# Mutating a nanobody against a bacterial DUF5615 domain-containing protein

The surface that the nanobody covered on this bacterial DUF5615 domain-containing protein comprised a strand and neighbouring helices, with hydrophobic side chains lying among charged ones. All structures and binding effects described here were inferred by computation, and none was observed experimentally.

Target sequence: MKLLADENIDKPIVARLRVDGHIVFYVAEIGPGLPDNKVIELSNKEEALLLTADKDFGELVFRQSLIMQGVILIRLAGLPSGYKAELVSKVIKEHI

Starting nanobody: QVQLQESGGGLVQAGGSLKLSCTASGLVESIGVMGWFRQIARKKREFVASIQRLLGKTNYLDSVKGRFIISRDDAKNTLYLQMNSLKPEDTAVYYCAAAQSEELSDDDQEYDYWGQGTQVTVSS

Structure prediction before any mutation:
């Protein structure tokens, strides 16, 4: 699966998804502080599903169908980062 | 798995030019950054240049800025290094490298895949 991870996604989540065999484009590595319109543009150009923890951005993308592949909104505040990575890995695997 | 194969090395006179190529195969969509490194026998590998696939950002070793141009052809999955105004000190084995991370890096330990190298020899 191809994913574009917004910069608000923890690095351990990105690392785990890459180990699982997913292609993950990570905004924090591409260019920190990319504006939302550039994030949307890259996600569509690469035909990647957006992965974000920003509720307002995630809901905007969903409601306005800004990304063809769709969006996954992560709401896992307060969990250890390793446990978050395991949970996200399981959810992505079941989505396929 | 990504496989990298360099070509275009050879012998050239000082002041001359060469263009190196590196063709990627396998899981090429996973590549975020590609780069060139060079090595003189019994010395550490030296960073030369890197390019980010998605935004095309580049980084260069200071001593090659303005003489070397890194570029990429996505349709051919091929990395290039145009080497101009060559000097004898540019003599080395040149290696193509690739990483999954999109973060530009001059550290060879950040690169996951390596070619076998191509010899460039610059005579006076």
């Amino acid at each position: 699966m191809k994913l574009l991870a917004d910069e608000n996604i923890d690095k351990p989540i990105v690392a785990r998804l890459r180990v699982d065999g997913h292609i993950v484009f990570y905004v924090a590595e591409i260019g920190p502080g990319l504006p939302d319109n550039k994030v949307i543009e890259l996600s569509n150009k690469e035909e990647a599903l957006l992965l974000t923890a920003d509720k307002d951005f995630g809901e905007l993308v969903f409601r306005q169908s800004l990304i063809m592949q769709g969006v996954i909104l992560i709401r896992l505040a307060g969990l250890p980062s390793g446990y978050k990575a395991e949970l996200v890995s399981k959810v992505i695997k079941e989505h396929i | 798995q990504v496989q990298l194969q360099e070509s275009g090395g050879g012998l050239v006179q000082a002041g001359g030019s060469l263009k190196l190529s590196c063709t990627a195969s396998g899981l090429v969509e996973s590549i975020g950054v590609m780069g060139w490194f060079r090595q003189i026998a019994r010395k550490k590998r030296e960073f030369v240049a890197s390019i980010q696939r998605l935004l095309g950002k580049t980084n260069y070793l200071d001593s090659v800025k303005g003489r070397f141009i890194i570029s990429r052809d996505d349709a051919k999955n091929t990395l290039y290094l145009q080497m101009n105004s060559l000097k004898p000190e540019d003599t080395a084995v040149y290696y193509c490298a690739a990483a999954q991370s999109e973060e530009l890096s001059d550290d060879d330990q950040e690169y996951d895949y390596w070619g076998q190298g191509t010899q460039v020899t610059v005579s006076s």

Residues are numbered sequentially along each chain, without an antibody numbering scheme. Initially, the binder's CDR2 lay against target Phe25, Ile30, Leu42 and Glu46, while CDR3 gathered around target Glu29. Each mutant was built on, and compared with, the best design so far.

## 1. S30R and S101E

The predicted effect of S30R with S101E was unfavorable for binding. Binder Ser30 in CDR1 had grazed target Ile23, and Ser101 in CDR3 had hydrogen-bonded to target Glu29. The mutant could not be placed reliably. Opposing carboxylates may have repelled each other, although neither mutation was tested alone.

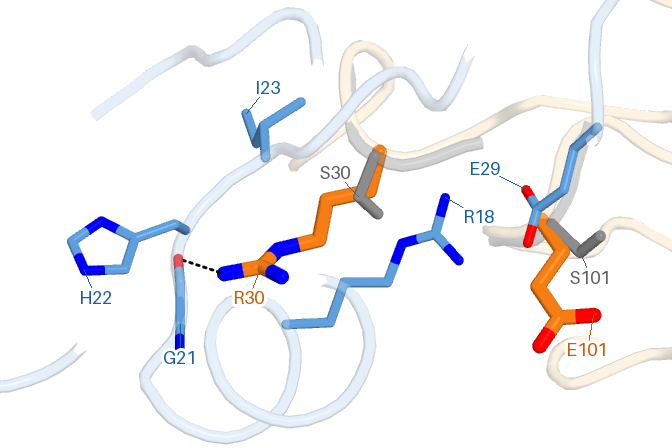
S101E and S30R near target Arg18, Ile23 and Glu29, with old side chains gray, new ones orange and target residues blue. Each close-up shows one of several predicted models, with close polar atoms joined by dashes; the text goes by what most predictions agree on, which may be fewer bonds.

## 2. L54I

Checked in silico, L54I in CDR2 made little difference to binding and was not kept. Isoleucine preserved the packing on target Phe25 and Ile30 but exchanged Glu46 for Leu42, which binder Leu55 ceased to touch. The hydrophobic contacts seemed merely redistributed.

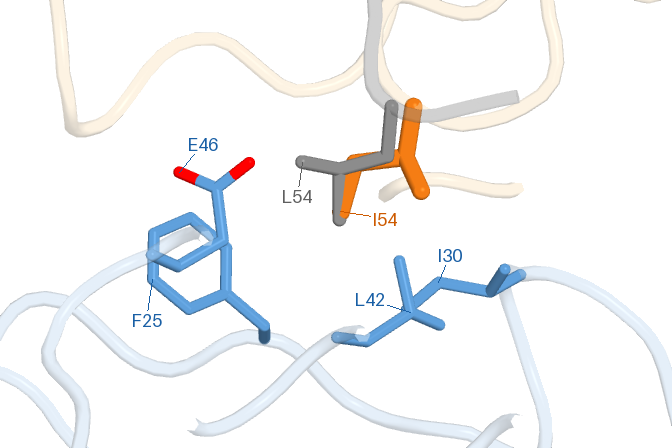
L54I beside target Phe25, Ile30, Leu42 and Glu46.

## 3. Q52R

For Q52R in CDR2, predicted binding was sharply down. Glutamine had hydrogen-bonded to the backbone of target Ile30, whereas arginine yielded no dependable pose. The longer, charged side chain may not have suited this site.

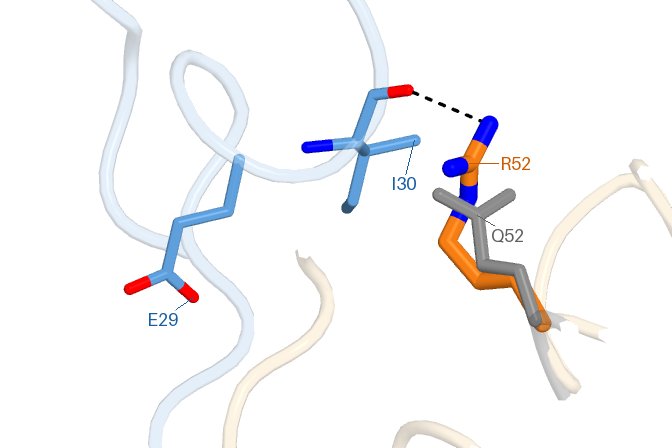
Q52R beside target Glu29 and Ile30.

## 4. E102M

Once E102M was in CDR3, predicted affinity was essentially unchanged, and the mutation was set aside. Methionine retained glutamate's packing on target Glu29 and Ile30 and its backbone hydrogen bond to Glu29, and added packing on Phe25. The negative charge thus appeared dispensable.

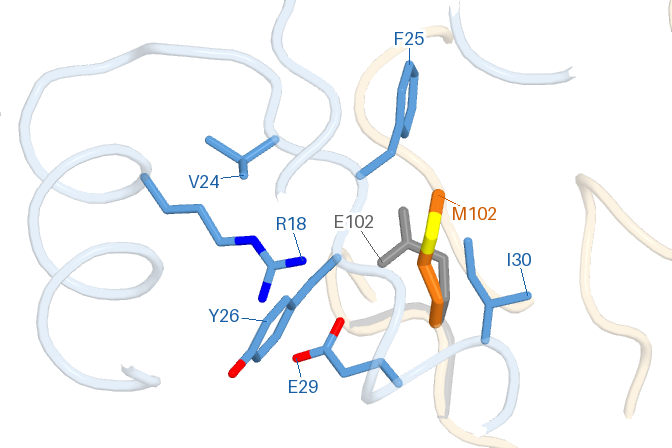
E102M beside target Phe25, Glu29 and Ile30.

## 5. L55V and E102Q

L55V with E102Q had a favorable predicted effect, and this mutant became the best design so far. Valine in CDR2 packed on target Ile30 and Leu42, as leucine had. Gln102 kept glutamate's contacts, added packing on Phe25, and hydrogen-bonded to Arg18 and the Tyr26 backbone. An amide can both donate and accept hydrogen bonds, which plausibly helped, though the two mutations were not separated.

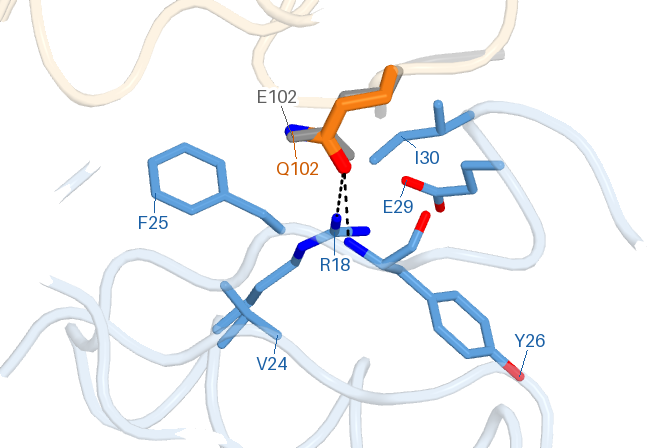
E102Q among target Arg18, Phe25, Tyr26, Glu29 and Ile30.

## 6. L54I

Modelled on this new background, L54I looked neutral and was not retained. The side chain traded target Ile30 for Leu42 while keeping Phe25 and Glu46. Binder Gln102 gained a hydrogen bond to the target Val24 backbone, but binder Arg53 lost its salt bridge to Glu46, perhaps offsetting it.

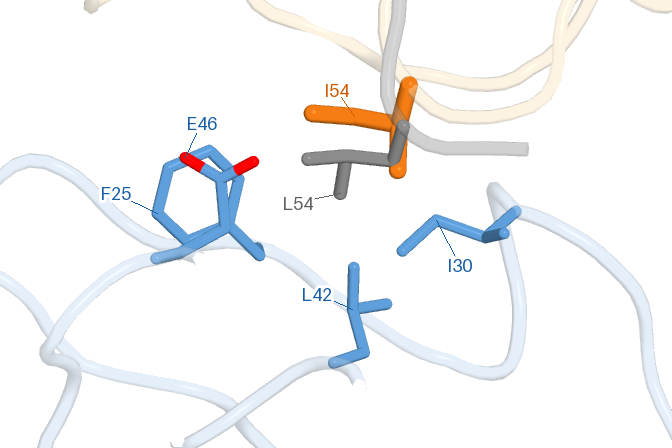
L54I near target Phe25, Ile30, Leu42 and Glu46.

## 7. S30L and E103P

The computed verdict on S30L with E103P was a steep fall in binding. Binder Ser30 had only brushed target Ile23, and Glu103 had packed on target Glu29; the mutant had no credible placement. Proline restricts the backbone and may have distorted CDR3, but leucine could also have contributed.

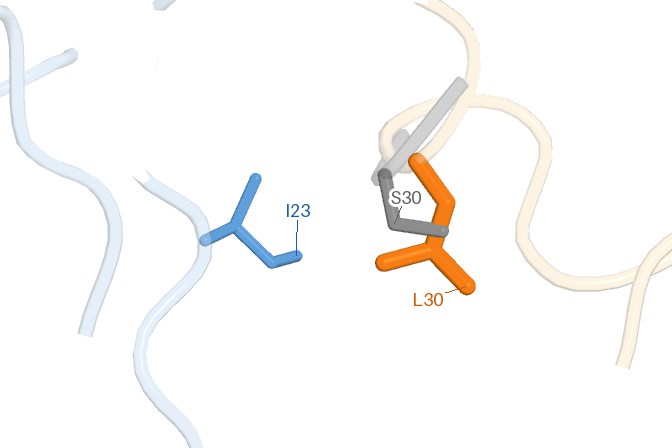
S30L beside target Ile23.

## 8. S30M and L54M

With S30M and L54M in place, expected affinity stayed about level, so neither was adopted. Binder Met30 touched target Ile23 as faintly as serine had. Met54 added Leu42 to leucine's contacts with target Phe25, Ile30 and Glu46, suggesting a patch that tolerated several hydrophobic shapes.

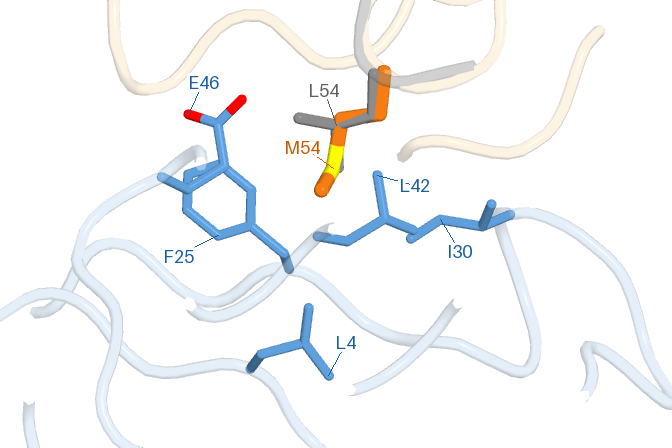
L54M among target Phe25, Ile30, Leu42 and Glu46.

## 9. S30I and S101T

S30I with S101T was predicted to be unfavorable for binding. The new CDR1 isoleucine packed on target Ile23, but binder Thr101 lost serine's hydrogen bond to target Glu29 and scarcely reached it. Threonine's extra methyl group may have misdirected the hydroxyl, costing more than the packing returned.

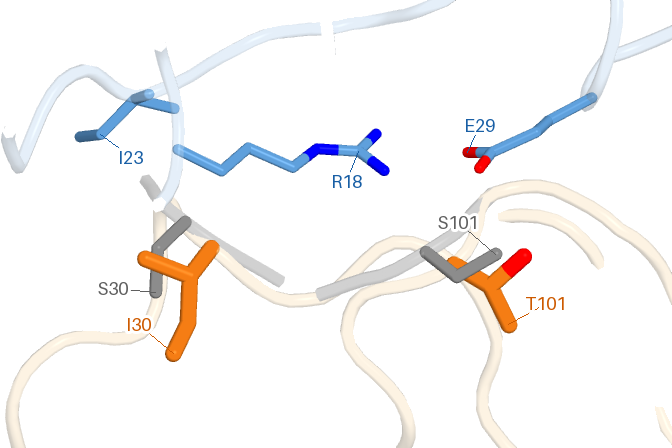
S101T and S30I near target Arg18, Ile23 and Glu29.

## 10. R53V and L54I

In silico, R53V with L54I looked like an improvement, and both were carried forward. Val53 gave up arginine's salt bridge to target Glu46 and made no lasting contact, while Ile54 added Leu42 to Phe25, Ile30 and Glu46. Binder Gln102 gained a hydrogen bond to the target Val24 backbone, and binder Glu29 exchanged a salt bridge with target Lys2 for packing on Ile23. Since L54I alone had been neutral, the gain seemed to require R53V, possibly through a reseating of CDR2.

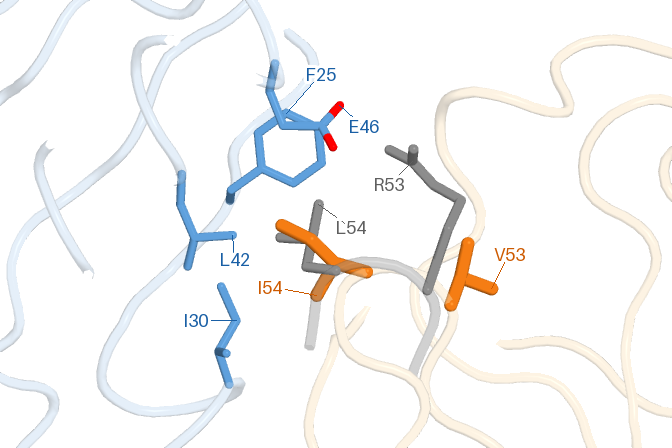
L54I and R53V near target Phe25, Ile30, Leu42 and Glu46.

## 11. D112Y

For D112Y in CDR3, predicted binding was flat, and aspartate was kept. Neither side chain engaged the target consistently. Binder Gln52 gained a hydrogen bond to the backbone of target Glu29, without evident benefit.

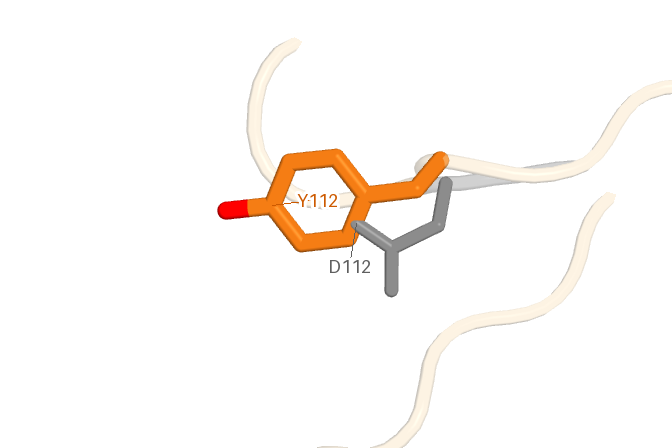
D112Y, with no target residue close enough to be drawn.

## 12. V55L

Once V55L restored the original leucine, predicted affinity was higher, giving a new best design so far. Both side chains packed on target Ile30, so the contacts did not explain the gain. The result hinted that E102Q had driven the improvement in mutant 5, although the background differed.

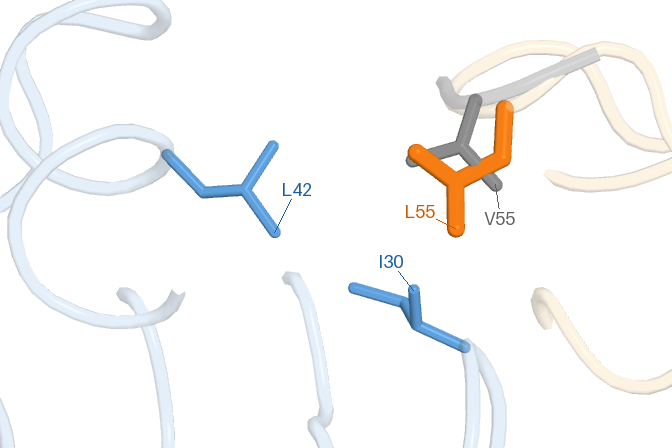
V55L beside target Ile30 and Leu42.

## 13. E29Y and E103N

The modelled effect of E29Y with E103N was strongly unfavorable for binding. Binder Glu29 had lightly touched target Lys2 and Ile23, while binder Glu103 had rested on target Glu29. No trustworthy pose emerged, leaving it unclear whether the bulky ring, the shorter asparagine or the loss of two charges was responsible.

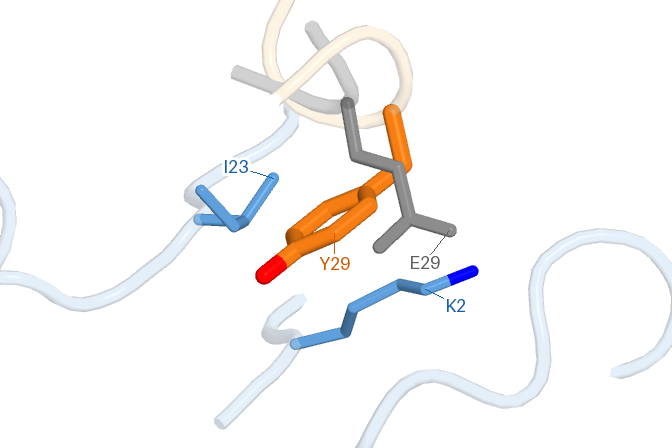
E29Y beside target Lys2 and Ile23.

## 14. S30R and Q100R

Assessed computationally, S30R with Q100R looked like a setback. Binder Arg30 skimmed target Gly21 instead of Ile23. In CDR3, Gln100 had packed on target Arg18, which Arg100 hardly reached, consistent with repulsion between positive charges.

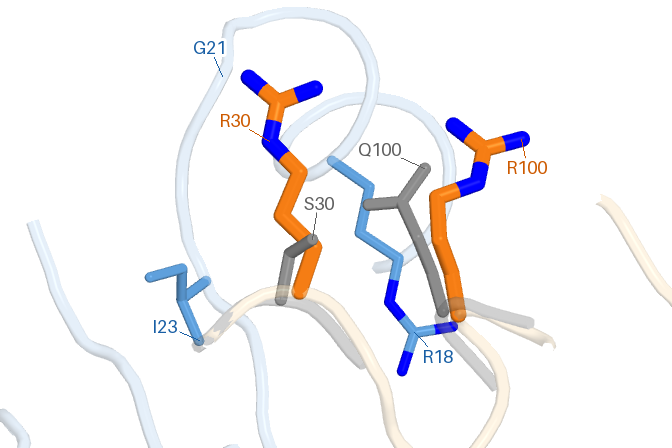
Q100R and S30R near target Arg18, Gly21 and Ile23.

## 15. L55P

For L55P, predicted binding was down. Proline still packed on target Ile30, but binder Lys57 lost its hydrogen bond to that residue's backbone, while Gln52 gained one to the target Glu29 backbone. The rigid ring may have reshaped CDR2.

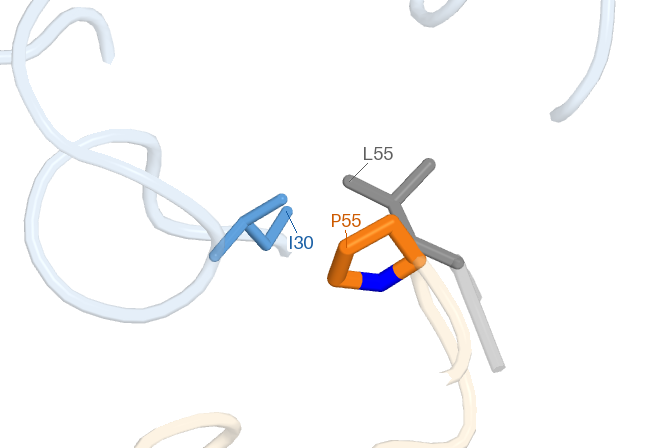
L55P beside target Ile30.

## 16. Q52K and L55M

With Q52K and L55M introduced, expected affinity was far lower. Binder Lys52 hydrogen-bonded to the backbone of target Glu29 as well as Ile30, and Met55 reached Leu34 in addition to Ile30, but Lys57 lost its bond to the Ile30 backbone. As with Q52R, a long, positive side chain may have been poorly accommodated, although methionine's share was unknown.

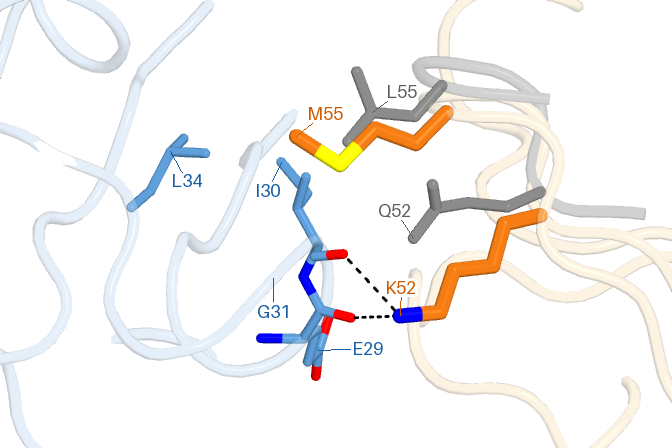
Q52K and L55M near target Glu29, Ile30 and Leu34.

## 17. E29Y and Q102E

E29Y with Q102E had a markedly unfavorable predicted effect, and no reliable pose was found. Binder Glu29 had been marginal, whereas Gln102 had hydrogen-bonded to target Arg18 and the backbones of Val24 and Tyr26. A carboxylate cannot donate to backbone carbonyls, but E29Y, shared with mutant 13, was also suspect.

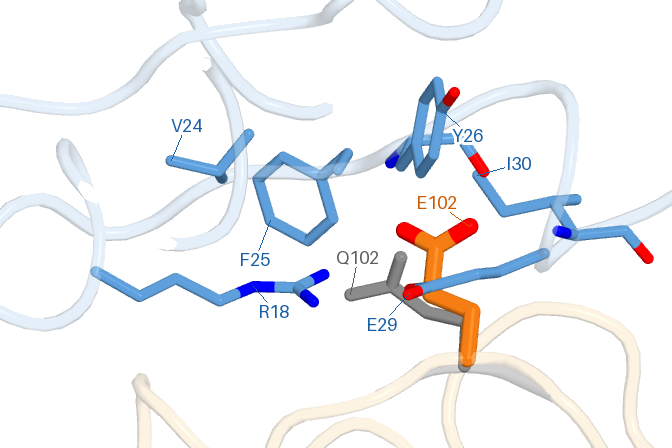
Q102E laid onto the earlier design's pose, near target Arg18, Val24, Tyr26 and Glu29.

## 18. Q52F and S101R

In the calculations, Q52F with S101R looked like a severe loss, leaving the binder's position uncertain. Both original side chains had formed hydrogen bonds, Gln52 to the target Ile30 backbone and Ser101 to target Glu29. Phenylalanine's ring cannot replace such a bond, and arginine may have been too large despite its complementary charge.

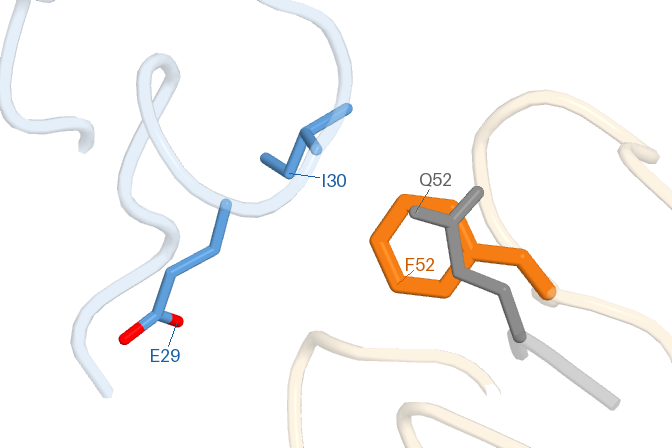
Q52F beside target Glu29 and Ile30.

## 19. L55R and Q102N

The prediction for L55R with Q102N was a large drop in binding, with no convincing pose. Arginine put a charge where leucine had packed on target Ile30. Asparagine kept the amide but may have been too short to bridge target Arg18 and the strand backbone. Either mutation could have been responsible.

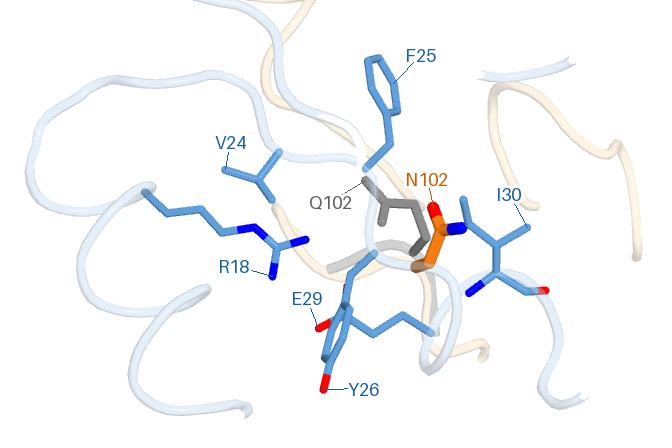
Q102N laid onto the earlier design's pose, near target Arg18, Val24, Tyr26 and Glu29.

## What the target wanted from a binder

The best design overall was mutant 12, which differed from the start by R53V, L54I and E102Q. Its predicted binding was far better, and its interface was modelled with moderate confidence.

Final nanobody: QVQLQESGGGLVQAGGSLKLSCTASGLVESIGVMGWFRQIARKKREFVASIQVILGKTNYLDSVKGRFIISRDDAKNTLYLQMNSLKPEDTAVYYCAAAQSQELSDDDQEYDYWGQGTQVTVSS

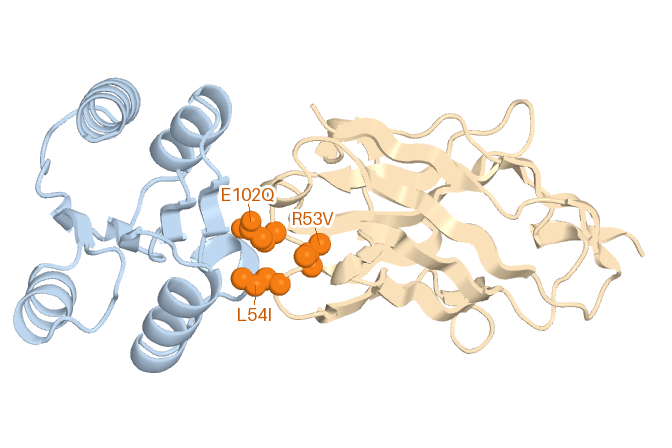
The final complex, with the target pale blue, the binder pale orange and side chains that differ from the start as orange spheres.

In CDR2, the predictions favored hydrophobic side chains, with Ile54 on target Phe25, Ile30 and Leu42, and Leu55 on Ile30. Binder Gln52 and Lys57 supplied hydrogen bonds to the Ile30 backbone. Alongside Ile54, valine was preferred at position 53, despite the lost salt bridge.

In CDR3, they favored a full-length neutral amide, Gln102, which hydrogen-bonded to target Arg18 and the Val24 and Tyr26 backbones while packing on Phe25, Glu29 and Ile30. Around it, the small hydroxyl of Ser101 bonded to target Glu29, Glu103 packed on that same residue, and Gln100 lay against Arg18.

The predictions disfavored arginine at position 52 and proline at 55. With less certainty, because the mutations came in pairs, they also argued against lysine or phenylalanine at binder position 52, arginine at 55 or 100, tyrosine at 29, replacing Ser101 or Glu103, and shortening Gln102 or making it acidic. No mutant altered at binder position 30 or 112 brought a predicted gain.